# Side-chain swaps in a minibinder against SecA

The target was preprotein translocase subunit SecA from Bacillales, possibly a single domain of it.

Target sequence: MFAVHFMEKNMVILTQVLRDIPSIDDDLKIKGRKGKVINVQETEENGIQVQVEFEKVVDKSKTSVKDLGKKKRK

Starting binder: SMLIEIASSVVRELRKDPSRSVIREAVRFVRSWVRRFPSSMFLHRFFLTLIRVERGRASIDDLQRIVDAEALANQ

Structure prediction before any mutation:
Amino acid sequence: MFAVHFMEKNMVILTQVLRDIPSIDDDLKIKGRKGKVINVQETEENGIQVQVEFEKVVDKSKTSVKDLGKKKRK
Amino acid sequence: SMLIEIASSVVRELRKDPSRSVIREAVRFVRSWVRRFPSSMFLHRFFLTLIRVERGRASIDDLQRIVDAEALANQ
């Protein structure tokens, strides 16, 4: 078991206890925000810092969302 | 708080897999946190109950009750 501190830049946004350590490039969602693990660093006994880069919010009204509903999703 | 998040998350992991090996892993993990935060009566109470769970004298629900009581007291 490891205390995993999920970080955005210099701020811990979530702390969880996990039995398996996240790997670099893992996709995850924290509180509805999609992100990717960009760094994993051991800091203490059973302590892990996981740096996450979150997707930028895209205004779906300005994307091809309407077009996706018209065209079949692949 | 962080300590409540950690204890709550330990309870969640134990509910996923309540095997003796996972319970023993949780005991080792929480012991290390008790040593780092020796003034936390919450962690001591949680740890002592976790030892009772390991020995078959308490349940995972008993651990959850301790977490819930602490969360309520800190509202």
């Amino acid at each position: 078991m490891f205390a995993v501190h999920f970080m955005e830049k210099n701020m811990v946004i979530l702390t969880q206890v996990l039995r398996d350590i996240p790997s670099i490039d893992d996709d995850l969602k924290i509180k509805g925000r999609k992100g990717k693990v960009i760094n994993v660093q051991e800091t203490e006994e059973n302590g892990i810092q996981v740096q996450v880069e979150f997707e930028k919010v895209v205004d779906k009204s300005k994307t091809s969302v309407k077009d996706l509903g018209k065209k079949k999703r692949k | 708080s962080m300590l409540i998040e950690i204890a709550s998350s330990v309870v969640r992991e134990l509910r996923k897999d309540p095997s003796r090996s996972v319970i023993r892993e949780a005991v080792r993990f929480v012991r290390s946190w008790v040593r780092r935060f020796p003034s936390s009566m919450f962690l001591h109470r949680f740890f002592l109950t976790l030892i009772r769970v390991e020995r078959g004298r308490a349940s995972i629900d008993d651990l959850q009750r301790i977490v819930d009581a602490e969360a309520l007291a800190n509202q």

All structures and binding effects here were predicted by a model, and experiments might show something different.

## Trial 1: E5A/R12F/E25L

On the binder's first helix, E5 grazed target T15 and R12 hydrogen-bonded to target Q16. E25, on the second helix, lay against target M1, bonded to its backbone and formed a salt bridge with target R19.

Computed binding went down sharply, and the starting design remained the current lead. The variant could not be placed reliably, plausibly because three nonpolar side chains could supply none of those polar links.

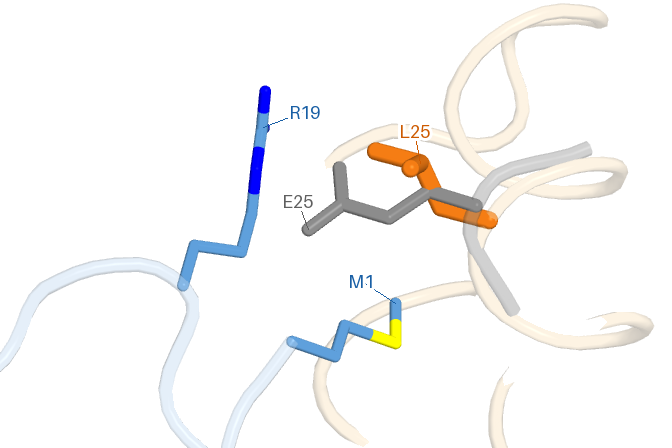
E25L beside target M1 and R19, with the old side chain gray, the new one orange and target residues blue. These views use one predicted model apiece and draw its polar contacts as dashes; a bond that most other predictions lack is treated as absent in the text.

## Trial 2: S40N/R57E

S40 and R57 sat in binder loops, neither in lasting contact with the target. The modelled interaction was essentially unchanged, and the swaps were not kept. The new residues also stayed clear of the target, which probably explains why even a charge reversal mattered so little.

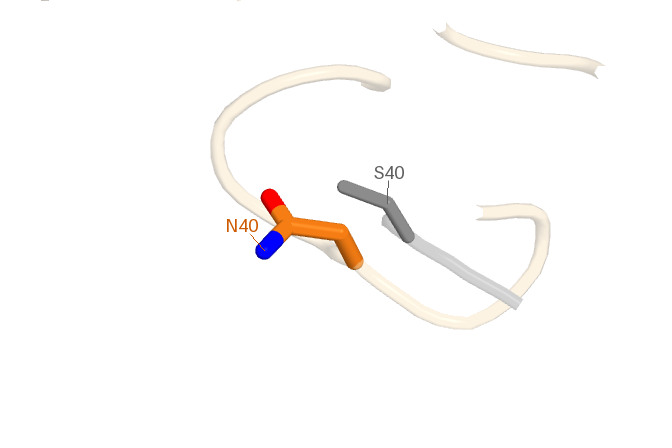
S40N, with no target residue near enough to draw.

## Trial 3: S9F/E13W/W33Y

S9, in helix 1, nestled against target Q16 and V17 and hydrogen-bonded to the V17 backbone. A turn along, E13 skimmed target M1, V17 and R19, while W33 in helix 2 rested on target A3.

This was a much poorer predicted binder, with no dependable docking, and it was dropped. Phenylalanine cannot make serine's hydrogen bond, and two new aromatic rings may have crowded the target strand.

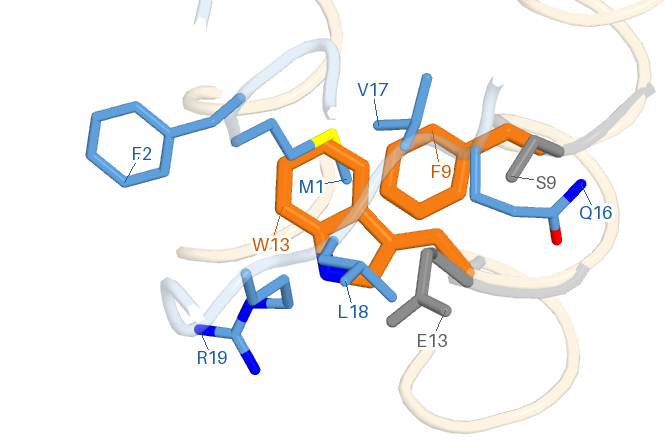
S9F and E13W overlaid on the earlier pose, near target M1, Q16, V17 and R19.

## Trial 4: S9E/R12L/E13K

All three swaps fell in helix 1, where S9 bonded to the target's V17 backbone, R12 bonded to its Q16, and E13 brushed its R19 and nearby residues.

The modelled interaction got far weaker, leaving the current lead in place. No convincing complex emerged. Leucine cannot bond to Q16, glutamate may have been too large for position 9, and lysine could have been repelled by target R19.

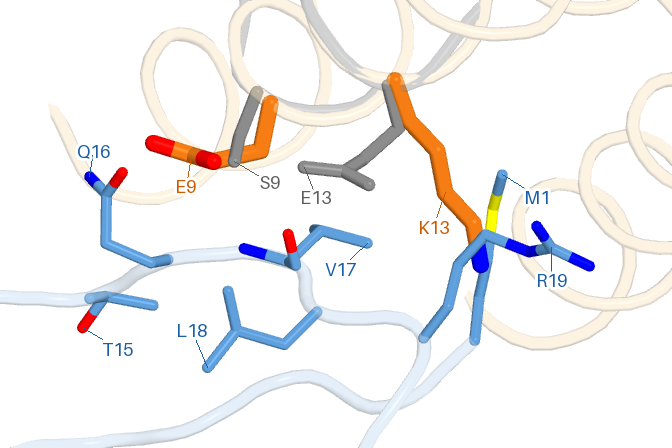
S9E and E13K superimposed on the earlier pose, facing target Q16, V17 and R19.

## Trial 5: E5N/E25F

Binder E5 had only a glancing contact with target T15, whereas E25 held both target M1 and R19. Computed binding fell steeply, and the pair was discarded. The binder's position became uncertain. Loss of the E25 salt bridge and backbone bond seems the likelier cause, although neither swap was tested alone.

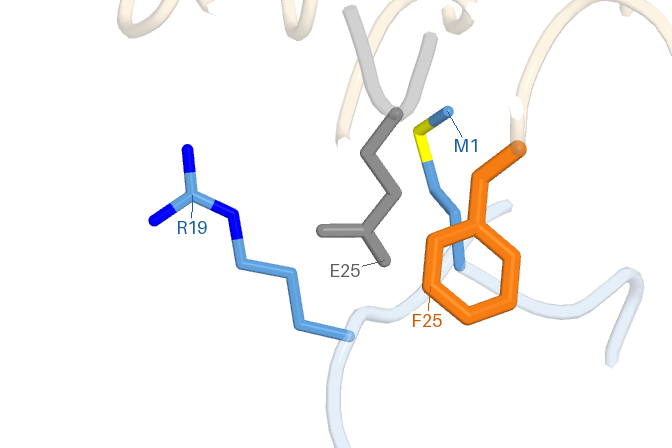
E25F next to target M1 and R19.

## Trial 6: V10L/W33Q

V10 in helix 1 touched target V17, and W33 in helix 2 covered target A3. The variant was a better predicted binder and became the current lead.

L10 kept V17 and also reached target M1, while Q33 gave up A3 and only brushed target E45. The longer leucine probably filled the space between two hydrophobic target side chains, though removing the tryptophan may also have contributed.

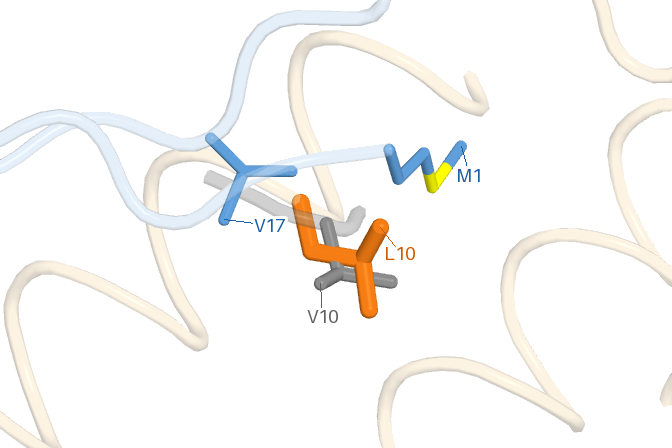
V10L with target M1 and V17.

## Trial 7: E5D/R12H/E25W

In the current lead, E5 hydrogen-bonded to the backbone of target T15, R12 bonded to target Q16, and E25 still bridged target M1 and R19.

With these swaps the modelled interaction weakened greatly, and none was retained. There was no trustworthy pose to inspect. Aspartate and histidine may have been too short to reach the old partners, and tryptophan offered R19 no countercharge.

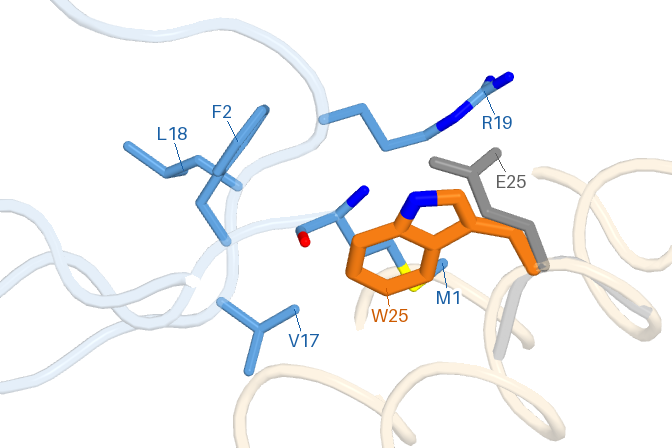
E25W laid onto the earlier pose, among target M1, F2, V17 and R19.

## Trial 8: E5Q/S32N/R36K

Binder E5 bonded to the target's T15 backbone. Toward the end of helix 2, S32 lightly touched target E45 and N46, and R36 leaned on E45. Computed binding went up, and all three swaps were carried forward.

Q5 preserved the backbone bond, and N32 remained marginal. K36 formed a salt bridge with target E44 and a hydrogen bond to the E45 backbone. That fit to an acidic patch is an appealing explanation, but the trial did not isolate it.

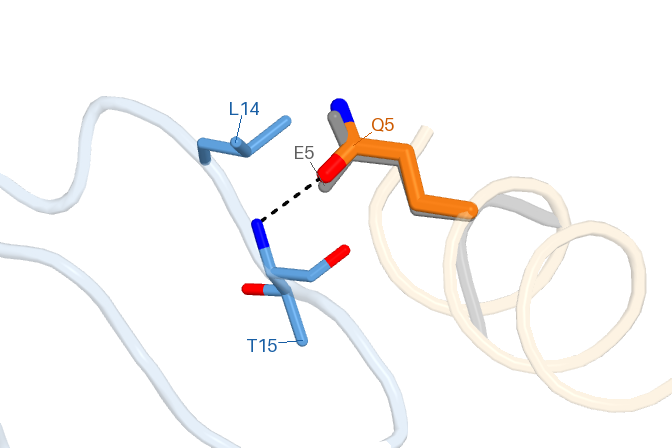
E5Q alongside target L14 and T15.

## Trial 9: E25I/F29V/N32K

Along helix 2, E25 engaged target M1 and R19, F29 spread across target M1, F2, A3, V17 and N46, and N32 skirted target E45 and N46.

The result was a far poorer predicted binder, so the current lead stood. No clear binding mode was found. Valine probably could not cover the surface that the phenyl ring had, and isoleucine removed the polar links at position 25.

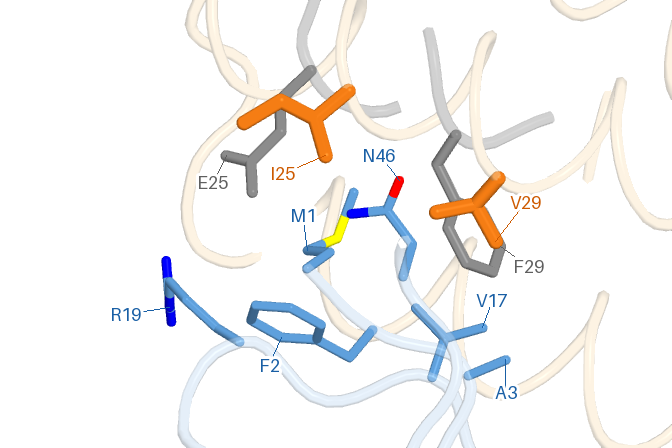
F29V and E25I with target M1, F2, A3, V17, R19 and N46.

## Trial 10: S9T/K36R

Binder S9 by now hydrogen-bonded to target Q16 as well as the V17 backbone, and K36 held target E44 and E45. Computed binding went down, and the pair was set aside.

T9 kept its packing and backbone bond, but both it and binder R12 lost their bonds to Q16. R36 retained the E44 salt bridge without the E45 backbone bond. Even these conservative changes of shape apparently disturbed the hydrogen-bond geometry.

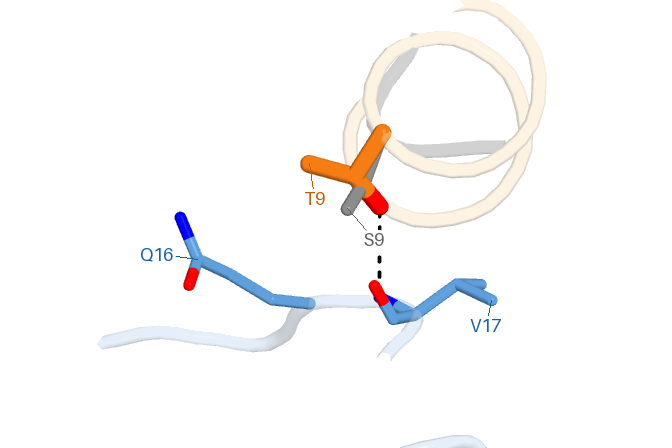
S9T against target Q16 and V17.

## Trial 11: L10F/E13L/E25Q

Binder L10 sat on target M1 and V17, E13 grazed target V17 and R19, and E25 linked M1 with R19. The modelled interaction became much weaker, and the variant was not adopted.

F10 kept both partners, and L13 packed against V17 and R19. Q25, however, merely touched M1, without the salt bridge or backbone bond. Binder A26 also lost M1, and F29 lost target N46. Added hydrophobic contact seemingly could not replace the glutamate, although the bulkier F10 may also have displaced helix 2.

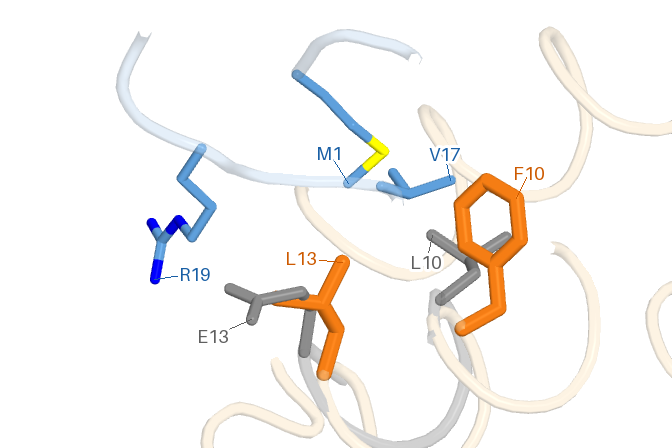
L10F and E13L near target M1, V17 and R19.

## Trial 12: S9D/K36S

These swaps replaced the helix 1 serine bonded to target Q16 and V17 and the helix 2 lysine bonded to target E44 and E45. Computed binding dropped a long way, and the current lead was unchanged.

The variant had no well-defined placement. Aspartate is costly to bury against a strand, and serine cannot form the E44 salt bridge, so either swap could have been responsible.

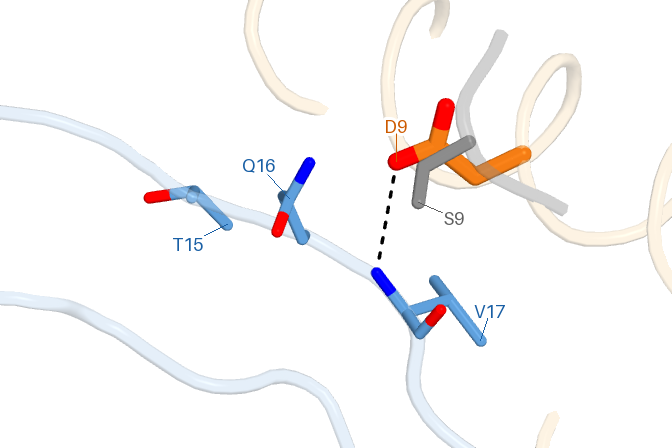
S9D beside target T15, Q16 and V17.

## Trial 13: I6P/E13Q/N32Q

I6 in helix 1 packed against target T15 and V17. Binder E13 lay at the fringe of target V17 and R19, and N32 at that of target E45 and N46. The combination made a much poorer predicted binder and was rejected.

Q13 gained a bond to the V17 backbone, but P6 touched only T15 and Q32 had no stable partner. Binder M2, F29 and K36 lost links to target T15, N46 and E44, respectively. Such scattered losses suggest that proline distorted helix 1 and shifted the binder.

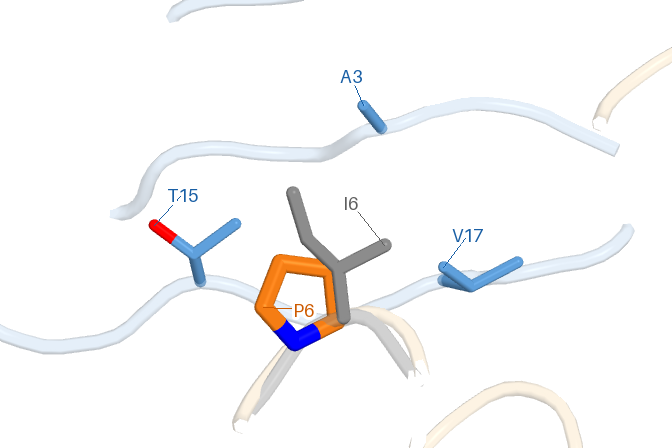
I6P with target A3, T15 and V17.

## Trial 14: Q5I/L10D/N32Q

Binder Q5 bonded to the target's T15 backbone, L10 covered its M1 and V17, and N32 just reached its E45 and N46. The modelled interaction was far weaker, and the swaps went no further.

Docking was unreliable. A carboxylate between methionine and valine was probably very unfavorable, and the isoleucine side chain could not replace glutamine's hydrogen bond.

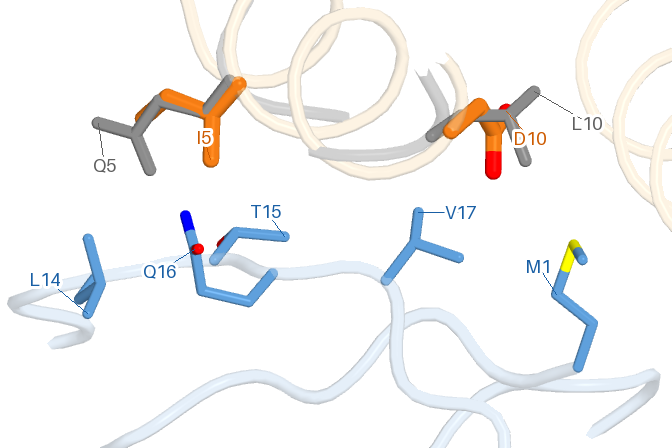
Q5I and L10D overlaid on the earlier pose, near target M1, T15 and V17.

## Trial 15: L10R/K36H

L10 supplied hydrophobic contact with target M1 and V17, while K36 engaged target E44 and E45. Computed binding went down heavily, so the current lead was retained.

No reliable complex was predicted. Like aspartate before it, arginine likely suited the nonpolar surroundings of position 10 badly, and a mostly neutral histidine would pair less well with E44.

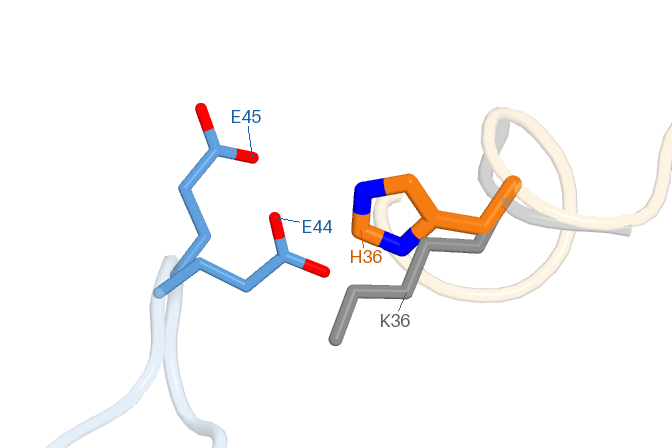
K36H superimposed on the earlier pose, by target E44 and E45.

## Trial 16: Q5E/R12P/K36R

Binder Q5 bonded to the backbone of target T15, R12 to target Q16, and K36 to target E44 and E45. A far poorer predicted binder resulted, and it was discarded.

E5 kept the backbone bond, but P12 and R36 made no lasting contact, and binder S9 lost its Q16 bond and its packing with target V17. Because E5 and R36 had both been tolerated in the starting design, the proline within helix 1 is the main suspect.

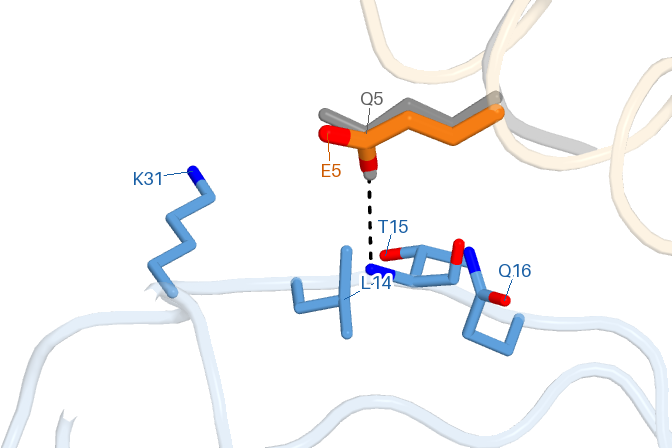
Q5E among target L14, T15, Q16 and K31.

## Trial 17: F37Y/F42M

F37 lay in the loop after helix 2 and F42 in helix 3, and neither consistently touched the target. The modelled interaction got stronger, making this variant the current lead.

Y37 and M42 also stayed off the target, and binder S9 lost its bond to target Q16. The contacts do not explain the gain, though an effect on the binder's own fold is possible.

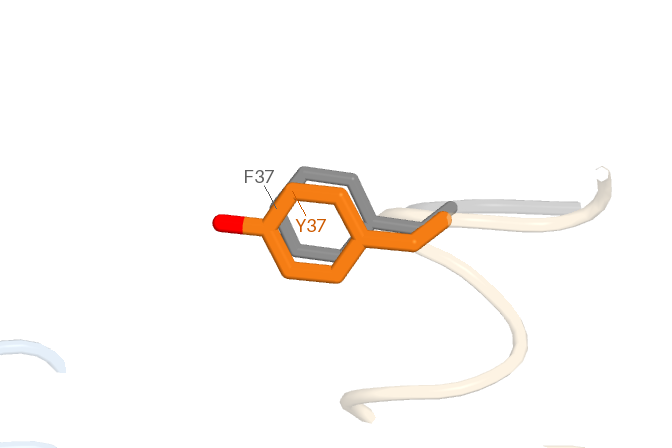
F37Y, with no target residue within drawing distance.

## Trial 18: M2G/R12K

At the start of helix 1, M2 rested on target H5 and T15, and farther along R12 bonded to target Q16. Computed binding went down markedly, and neither swap was kept.

G2 scarcely reached T15, and K12 found no steady partner. Binder Q5 gained packing against T15, evidently too little to compensate. Glycine may also have frayed the helix, and lysine probably lacked arginine's reach.

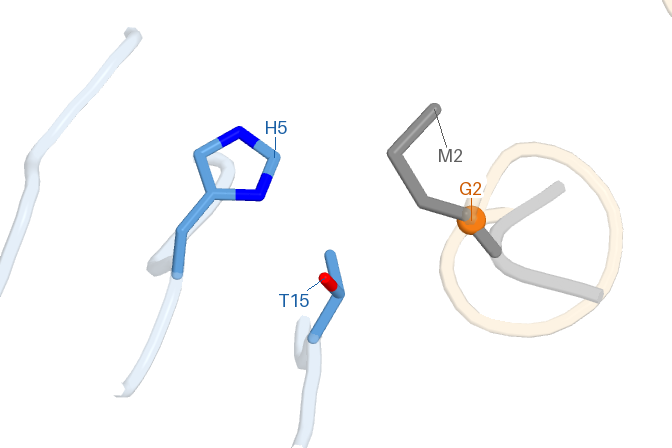
M2G next to target H5 and T15.

## The final design and what the target wants

The best design came from trial 17 and carried E5Q/V10L/S32N/W33Q/R36K/F37Y/F42M. It was a far better predicted binder than the start, with a confidently modelled interface.

Final sequence: SMLIQIASSLVRELRKDPSRSVIREAVRFVRNQVRKYPSSMMLHRFFLTLIRVERGRASIDDLQRIVDAEALANQ

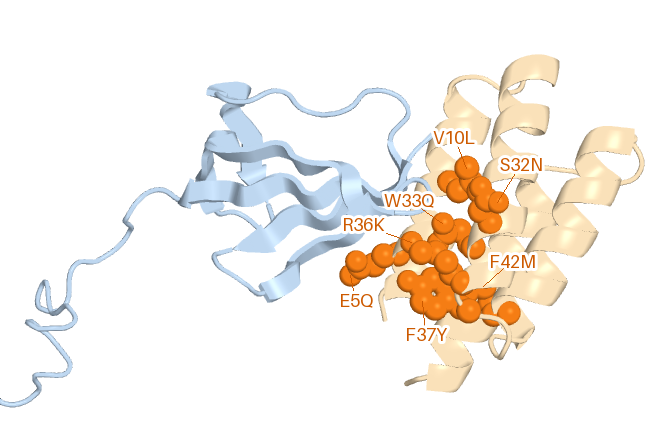
The final complex, with the target pale blue, the binder pale orange and side chains that differ from the start as orange spheres.

The predictions favored a hydrophobic center over target M1 and V17, built from binder I6, L10, A26 and the broad ring of F29. Along the target strand from T15 to V17, they favored methionine packing at binder position 2, a hydrogen-bonding side chain such as glutamine at 5, a small serine at 9 and arginine at 12.

Target R19 was met by binder D17, V22 and E25, with E25 also bonding to the target's M1 backbone. Every variant lacking that glutamate was a much poorer predicted binder, although each carried other swaps too. Lysine at binder position 36, near target E44, came with one gain, but it was not among the final design's main contacts.

The predictions argued against charge at binder position 10, anything larger than serine at 9, a smaller side chain at 29, and proline or glycine at the contact positions tried in helix 1. These lessons are inferences from combined swaps. Computed binding rose only when S9, R12, E25 and F29 stayed in place and other positions changed around them.